Biochemist: What surface does the binder cover on our target, an N-glycosylase/DNA lyase?

The target sequence: MRELKGVRFKKNKAKYIIEARKTFTRENEIRIKSVISSFSDSKKAREWLVKNVKGMGYKEASHFLRNIGFGEDLAILDRHILKNLRLLGVIEDIPKTLTKKRYMEIENKMRKFSRKIGIPLSHLDLLFWSKETGEIFK

The starting design, a 78-residue minibinder: LREFQEAHRRKMEIASRLTREQNRELMEAAFKALYLHARIIQGKPVDEREAQRLTDEFERLVEKYEREVEERERRARQ

Structure prediction before any mutation:
Amino acid sequence: MRELKGVRFKKNKAKYIIEARKTFTRENEIRIKSVISSFSDSKKAREWLVKNVKGMGYKEASHFLRNIGFGEDLAILDRHILKNLRLLGVIEDIPKTLTKKRYMEIENKMRKFSRKIGIPLSHLDLLFWSKETGEIFK
Amino acid sequence: LREFQEAHRRKMEIASRLTREQNRELMEAAFKALYLHARIIQGKPVDEREAQRLTDEFERLVEKYEREVEERERRARQ
């Protein structure tokens, strides 16, 4: 039963997060898109999302902005992307905790690499993700 | 590097018309070439002949699947 206690806590946390996102996404999506349309800088739009949408991290905000066509220059730093950034030598280590500071540092390194290699950041994202999964969309 | 960039662009143009396996093959070939190009732009040691060879292999695979897609779509129009 001790393992069940740990499992219940984990399940409850995941369920709570899913329900919160679902509720806020449906009820606030139009308002959020309206606010986002006021930004010319996708990084500022992402900061607003992280600050103002409960449960929204940098990865999730970047993914949301990408889906609405406003996040092409933002990195979605999931495990597949971090793995491949390390393999390519863009970063030396995959951090155990992806703090705001670390997220920005890695994204900036990826952006600089993108400019040097001449492949848009969003294309690098898809290339790494597709390599791992065989899918063409994230 | 320009050859790699162009092959990547062509791959992206056909990706939605390819199977999961074909896309996986293309992405693996692209990544192998990318790895060596990444070393070149970072100023790290690289066998430039190998970088060119892997780029050519990636381009050939893109070209192969471009032809397969065109042939399949031509037959479907009949």
């Amino acid at each position: 039963m001790r393992e069940l206690k740990g499992v219940r806590f984990k399940k409850n946390k995941a369920k709570y997060i899913i329900e919160a996102r679902k509720t806020f996404t449906r009820e606030n999506e139009i308002r959020i898109k309206s606010v986002i349309s006021s930004f010319s800088d996708s990084k500022k739009a992402r900061e607003w999302l992280v600050k103002n949408v409960k449960g929204m991290g940098y990865k999730e905000a970047s993914h949301f902005l990408r889906n609405i066509g406003f996040g092409e220059d933002l990195a979605i730093l999931d495990r597949h992307i971090l793995k491949n950034l390390r393999l390519l030598g863009v970063i030396e280590d995959i951090p155990k905790t992806l703090t705001k500071k670390r997220y920005m540092e890695i994204e900036n390194k990826m952006r600089k690499f993108s400019r040097k290699i001449g492949i848009p950041l969003s294309h690098l994202d898809l290339l790494f993700w597709s390599k791992e999964t065989g899918e063409i969309f994230k | 590097l320009r050859e790699f960039q162009e092959a990547h662009r062509r791959k992206m143009e056909i990706a939605s018309r390819l199977t999961r396996e074909q896309n996986r093959e293309l992405m693996e070939a692209a990544f192998k070439a990318l790895y060596l190009h990444a070393r070149i732009i970072q100023g790290k040691p690289v066998d430039e002949r190998e970088a060119q060879r892997l780029t050519d292999e990636f381009e050939r695979l893109v070209e192969k699947y471009e032809r397969e897609v065109e042939e399949r779509e031509r037959r479907a129009r009949q």

Structural biologist: A largely helical patch, where the target's L87, L88, F113, I117, L127 and F128 form a greasy surface, with K131 and E135 toward one end. Two binder helices lie across it. Every structure and outcome here is computed, with nothing measured in a lab.

Biochemist: We swap binder residues in the best design so far, the template. Does I41V bind more tightly than the start?

Structural biologist: Yes, it is predicted to, and it becomes the template. On the second helix, valine reaches the same target residues as isoleucine: F113, K116 and I117. Elsewhere, binder S16 picks up target F137 while binder Y35 loses L87. The smaller side chain may seat more easily, but the contacts give no clear reason.

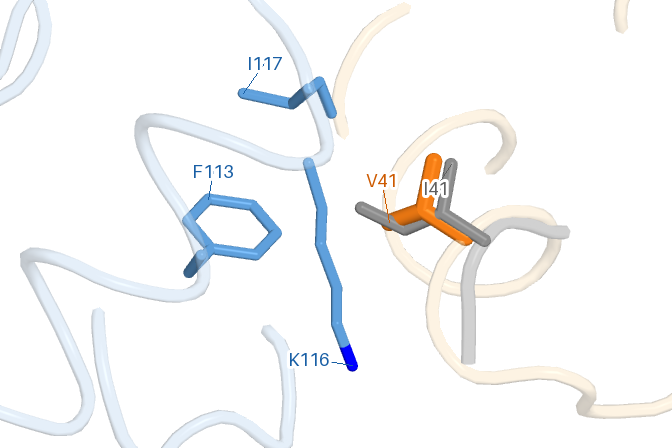
I41V beside target F113, K116 and I117, with the old side chain gray, the new one orange and target residues blue. In every panel, a dashed line is a polar contact in that particular model; the description keeps to bonds found in a majority of the models.

Biochemist: True or false: R20H+A38F would boost affinity.

Structural biologist: False; predicted affinity goes down. Histidine stays against the target's E135 but loses arginine's salt bridge. Phenylalanine keeps F113 and trades L88 for V90, perhaps too bulky for alanine's spot. Either swap could be responsible.

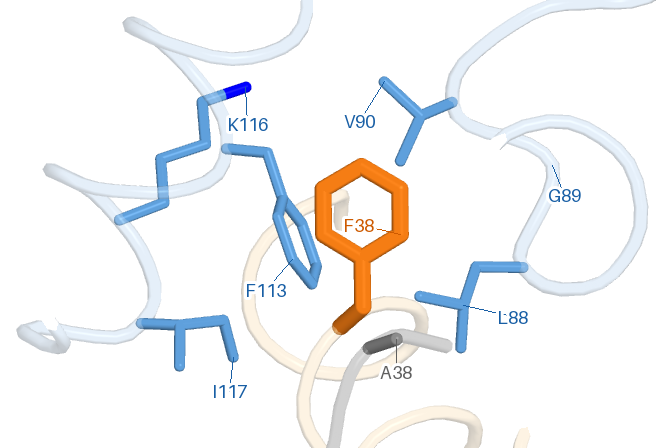
A38F with target L88, V90 and F113.

Biochemist: Is R20S+K44E worth pursuing?

Structural biologist: No, it is expected to bind worse. Serine cannot bridge to the target's E135 and only grazes G134. In a binder loop, K44 just brushes target G89, and glutamate makes no lasting contact. The lost bridge is a plausible cause, though not isolated.

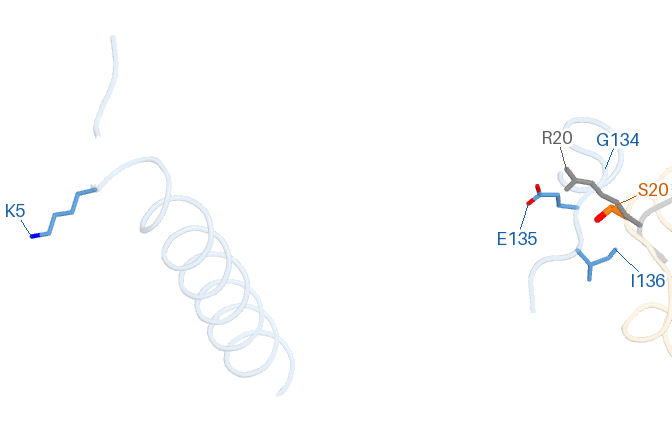
R20S near target G134, E135 and I136.

Biochemist: Evaluate H8V+H37Y: better, worse or equivalent?

Structural biologist: A better binder in the model, so both swaps enter the template. On the first helix, valine gives up histidine's hydrogen bond to the target's H123, keeps I119 and adds L127, while binder M12 settles against L126 and L127. Y37 rests on target I117, which histidine only skimmed. Nonpolar contact seems to suit this patch, though the swaps share the credit.

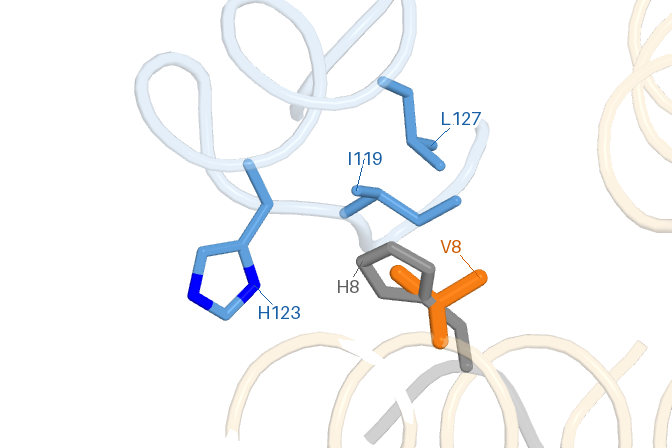
H8V with target I119, H123 and L127.

Biochemist: What does L34F+A38M do to binding?

Structural biologist: It is predicted to impair it severely, leaving no reliable placement for the binder. In the template, L34 touches the target's L88 and I117, and A38 touches L88 and F113. Enlarging both probably overfills the middle of the interface.

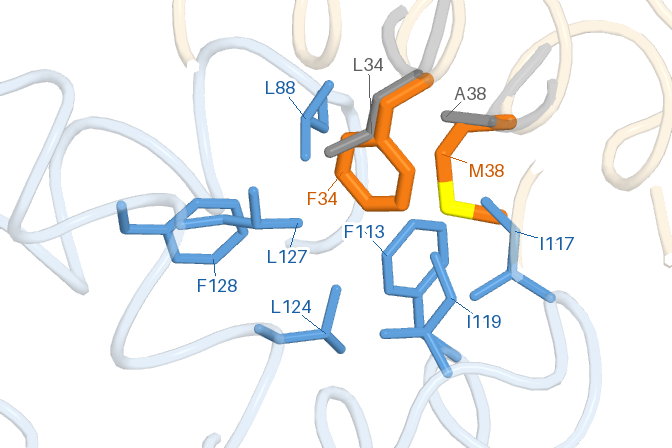
L34F+A38M laid onto the earlier design's pose, near target L88, F113 and I117.

Biochemist: Is R24F a weaker or stronger partner?

Structural biologist: Apparently neither, by the prediction. Arginine skims the target's T133 and G134, and phenylalanine skims S130 and K131. An aromatic ring presumably gains little with so little to lean on.

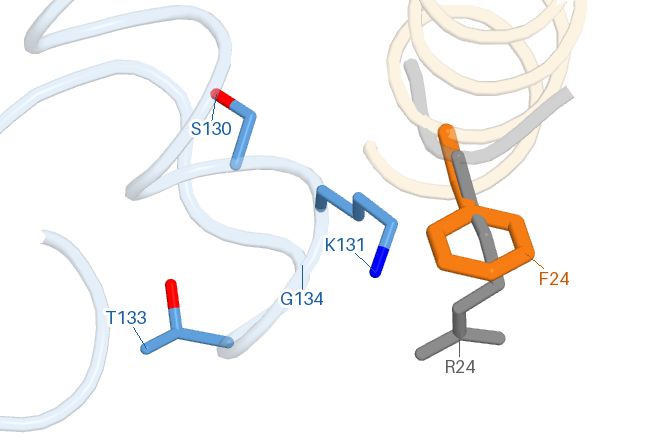
R24F near target S130, K131, T133 and G134.

Biochemist: Does F31S+A38K bind more tightly than the template?

Structural biologist: No, far less tightly in the model, which cannot settle on a bound arrangement. Serine removes a ring that contacts the target's N84, L88, F128 and K131, and lysine brings a long, charged chain toward L88 and F113. Either could disrupt the nonpolar core.

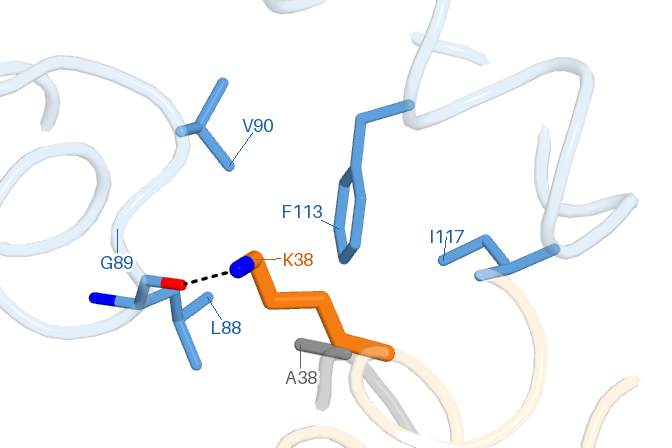
A38K among target L88, F113 and I117.

Biochemist: True or false: N23F raises affinity.

Structural biologist: False; computed affinity falls. Asparagine has no lasting contact in this template, whereas phenylalanine meets the target's S130, E135 and I136. The added contacts don't explain the loss, although a greasy ring may sit poorly beside two polar residues.

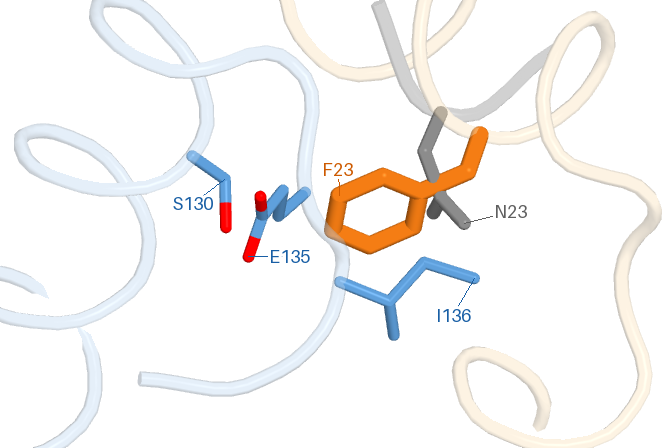
N23F with target S130, E135 and I136.

Biochemist: Is L34F+A38Y worth following up?

Structural biologist: No, it is predicted to bind far worse, with no trustworthy complex. Two rings replace the leucine and alanine facing the target's L88. Crowding again seems likely: every trial that enlarges A38 has lost ground, though always alongside another swap.

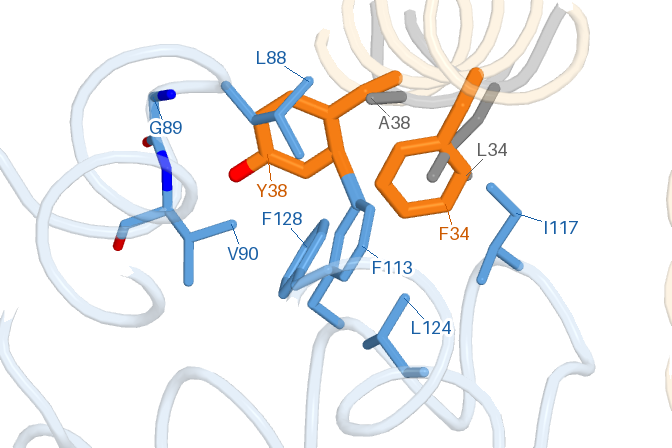
L34F+A38Y with target L88, F113, I117 and F128.

Biochemist: How would you rate Q5N+E28Q?

Structural biologist: A worse binder, as modelled. Q5 hydrogen-bonds to the backbone of target I117 and lies against G118; the shorter asparagine bonds to both backbones. Neither residue at binder position 28 holds a steady contact here. The contacts leave this drop unexplained.

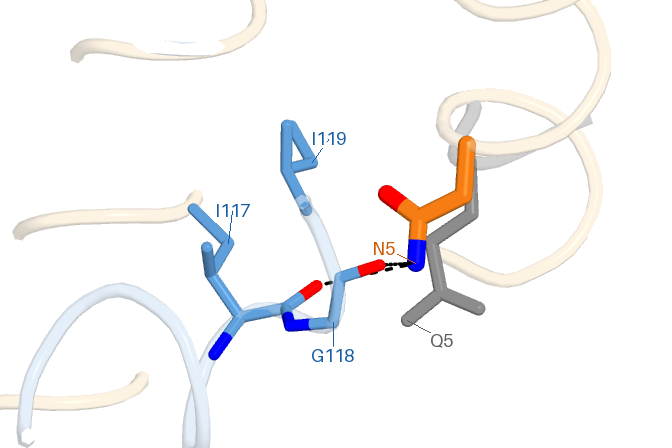
Q5N beside target I117, G118 and I119.

Biochemist: Explain what M27V+F31Y does.

Structural biologist: It enhances predicted binding, and the template takes both swaps. Valine keeps methionine's contacts with the target's S130 and K131. Tyrosine retains N84, F128 and K131, exchanges L88 for L127, and adds a hydrogen bond to N84. A hydroxyl suits that polar neighbor, but this trial cannot apportion the gain.

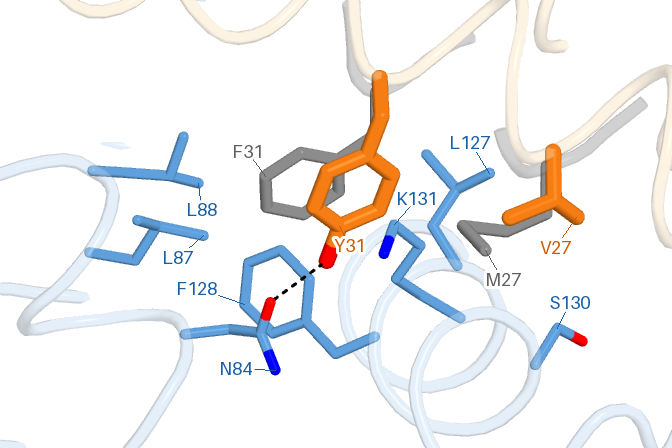
F31Y+M27V with target N84, L127, F128, S130 and K131.

Biochemist: Is Q5E+Y31F weaker or stronger?

Structural biologist: Neither, the model suggests. Glutamate loses the backbone hydrogen bond to the target's I117 but stays on G118. Phenylalanine loses the bond to N84 and returns to L88. Both bonds look dispensable here, so the previous gain need not come from the hydroxyl.

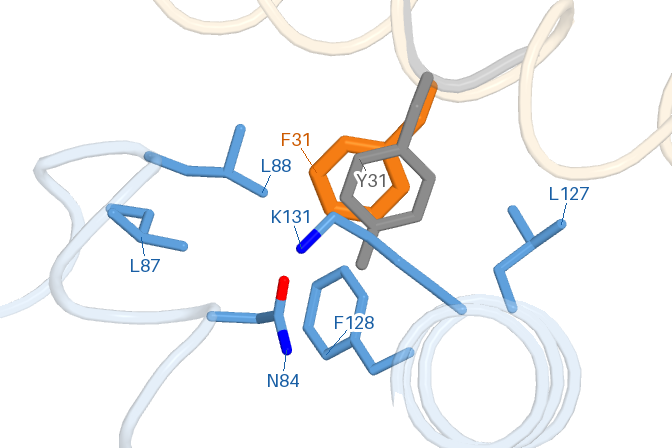
Y31F with target N84, L88, F128 and K131.

Biochemist: Would Y31R grip the target more tightly?

Structural biologist: No, less tightly, by prediction. Arginine hydrogen-bonds to the target's N84 and the backbones of L127 and F128, yet loses the ring's snug contact with N84, F128 and K131. Binder R20 also loses its salt bridge. Extra hydrogen bonds apparently cannot replace an aromatic face.

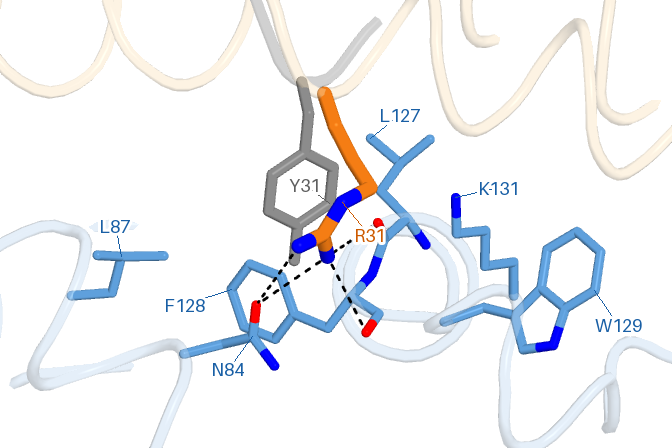
Y31R with target N84, L127, F128 and K131.

Biochemist: True or false: A15E+Y31N improves affinity.

Structural biologist: False; modelled affinity drops. Binder position 15 stays marginal, brushing the target's L126 instead of I136 and F137. Asparagine bonds to the L127 backbone and touches K131, but loses N84 and F128. That fits a preference for a ring at 31, though A15E may contribute.

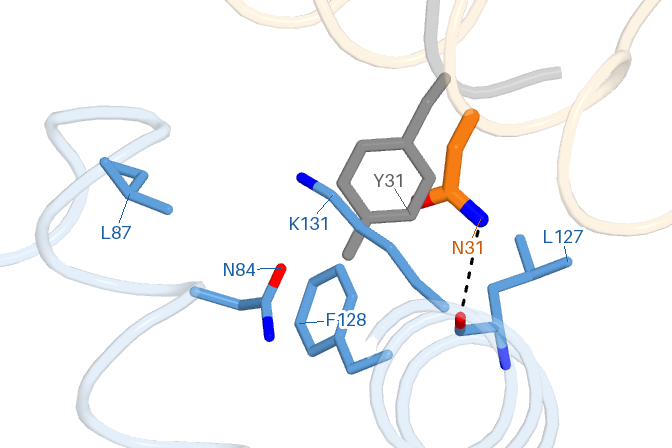
Y31N with target N84, L127, F128 and K131.

Biochemist: Is R20E+Y35K worth pursuing?

Structural biologist: Not for binding, which is predicted to stay about level. Glutamate forfeits the salt bridge to the target's E135, while lysine leans on L88, which tyrosine only grazed. Either the lysine compensates, or the bridge matters less than the earlier R20 trials suggest.

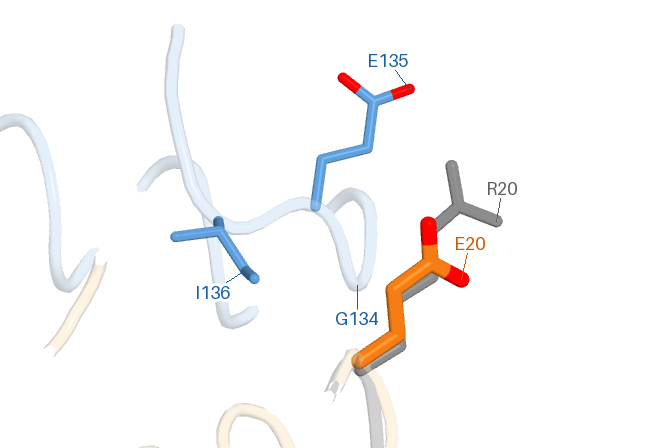
R20E near target G134, E135 and I136.

Biochemist: Evaluate L34E+Y35R.

Structural biologist: A far worse binder computationally, with no dependable docking. L34 lies against the target's L88, and Y35 skims L87 and L88. Since position 35 accepts lysine in the previous trial, the likelier culprit is glutamate's charge in greasy surroundings.

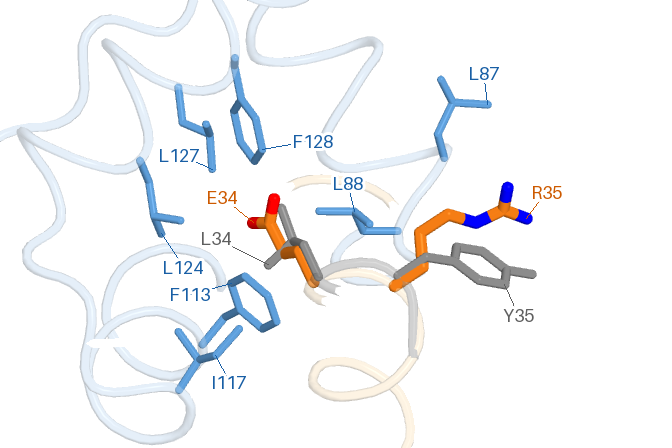
L34E+Y35R with target L87, L88, L127 and F128.

Biochemist: What does V27F do?

Structural biologist: It impairs predicted binding. Phenylalanine keeps the target's S130 but trades K131 for L127, and binder Q5 loses its side-on contact with I117. A rigid ring may nudge the helices where valine or flexible methionine fits.

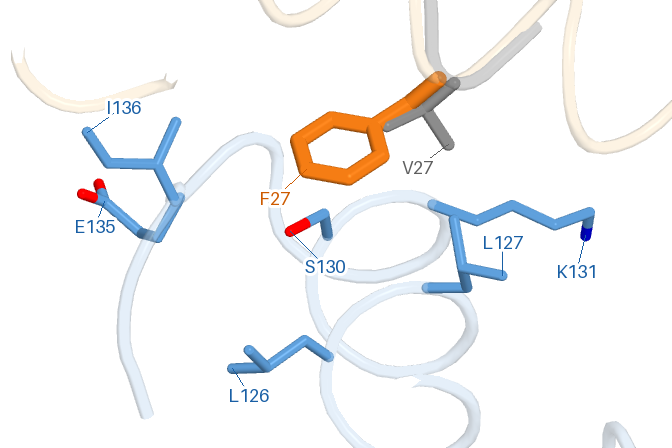
V27F with target L127, S130 and K131.

Biochemist: Does L36E make a weaker or stronger partner?

Structural biologist: Apparently neither, as computed. Neither side chain makes lasting contact with the target, which probably explains why a charge is tolerated just two positions from binder L34.

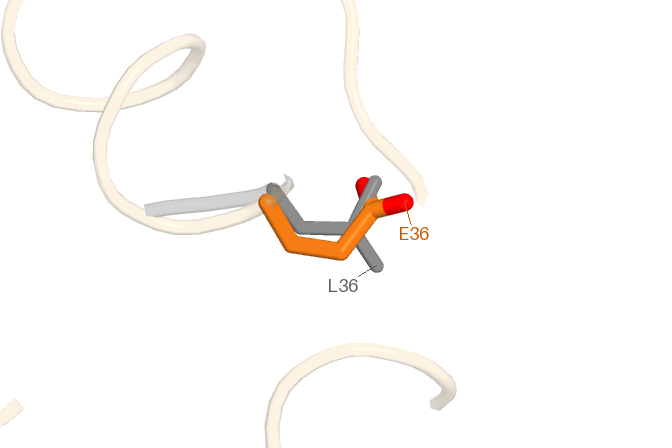
L36E, with no target residue close enough to be drawn.

Biochemist: Does E28Q+L34M bind more tightly?

Structural biologist: No, about as tightly in the prediction. In this template, E28 forms a salt bridge with the target's K131, which glutamine loses. Methionine contacts L127 and F128 in place of L88. A flexible nonpolar chain seems acceptable at 34, and the bridge looks optional.

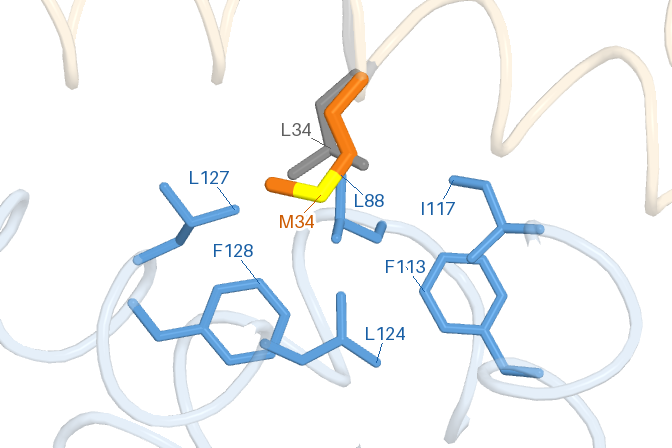
L34M with target L88, L127 and F128.

Biochemist: Which design is best overall?

Structural biologist: The one carrying H8V+M27V+F31Y+H37Y+I41V, predicted to bind far better than the start, with a confidently modelled interface.

Its sequence: LREFQEAVRRKMEIASRLTREQNRELVEAAYKALYLYARIVQGKPVDEREAQRLTDEFERLVEKYEREVEERERRARQ

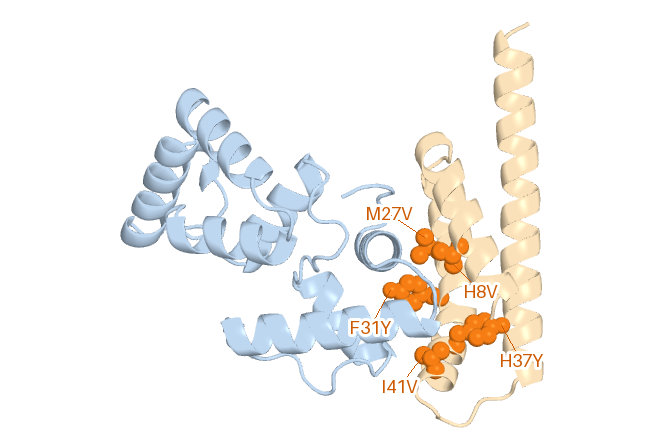
The whole final complex, target pale blue and binder pale orange, with side chains that differ from the start as orange spheres.

Biochemist: So what does this target want from a binder?

Structural biologist: The predictions favor a closely fitted, mostly nonpolar second helix. That means tyrosine or phenylalanine at binder position 31, against the target's N84, F128 and K131; leucine or methionine at 34; little alanine at 38, facing L88 and F113; and valine at 41. They also favor V8, V27 and Y37, though each arrives in a paired swap. On the first helix, F4 and V8 cover target I119, and M12 covers H123, L126 and L127.

Toward the edges, binder Q5, R20 and E28 offer polar contacts, but each can be lost in some pairing with little predicted cost, and positions 24 and 36 tolerate the swaps tried. The predictions argue against polar replacements for the ring at 31 and phenylalanine at 23 or 27, and, from paired swaps only, against bulk at 38 and a ring or charge at 34.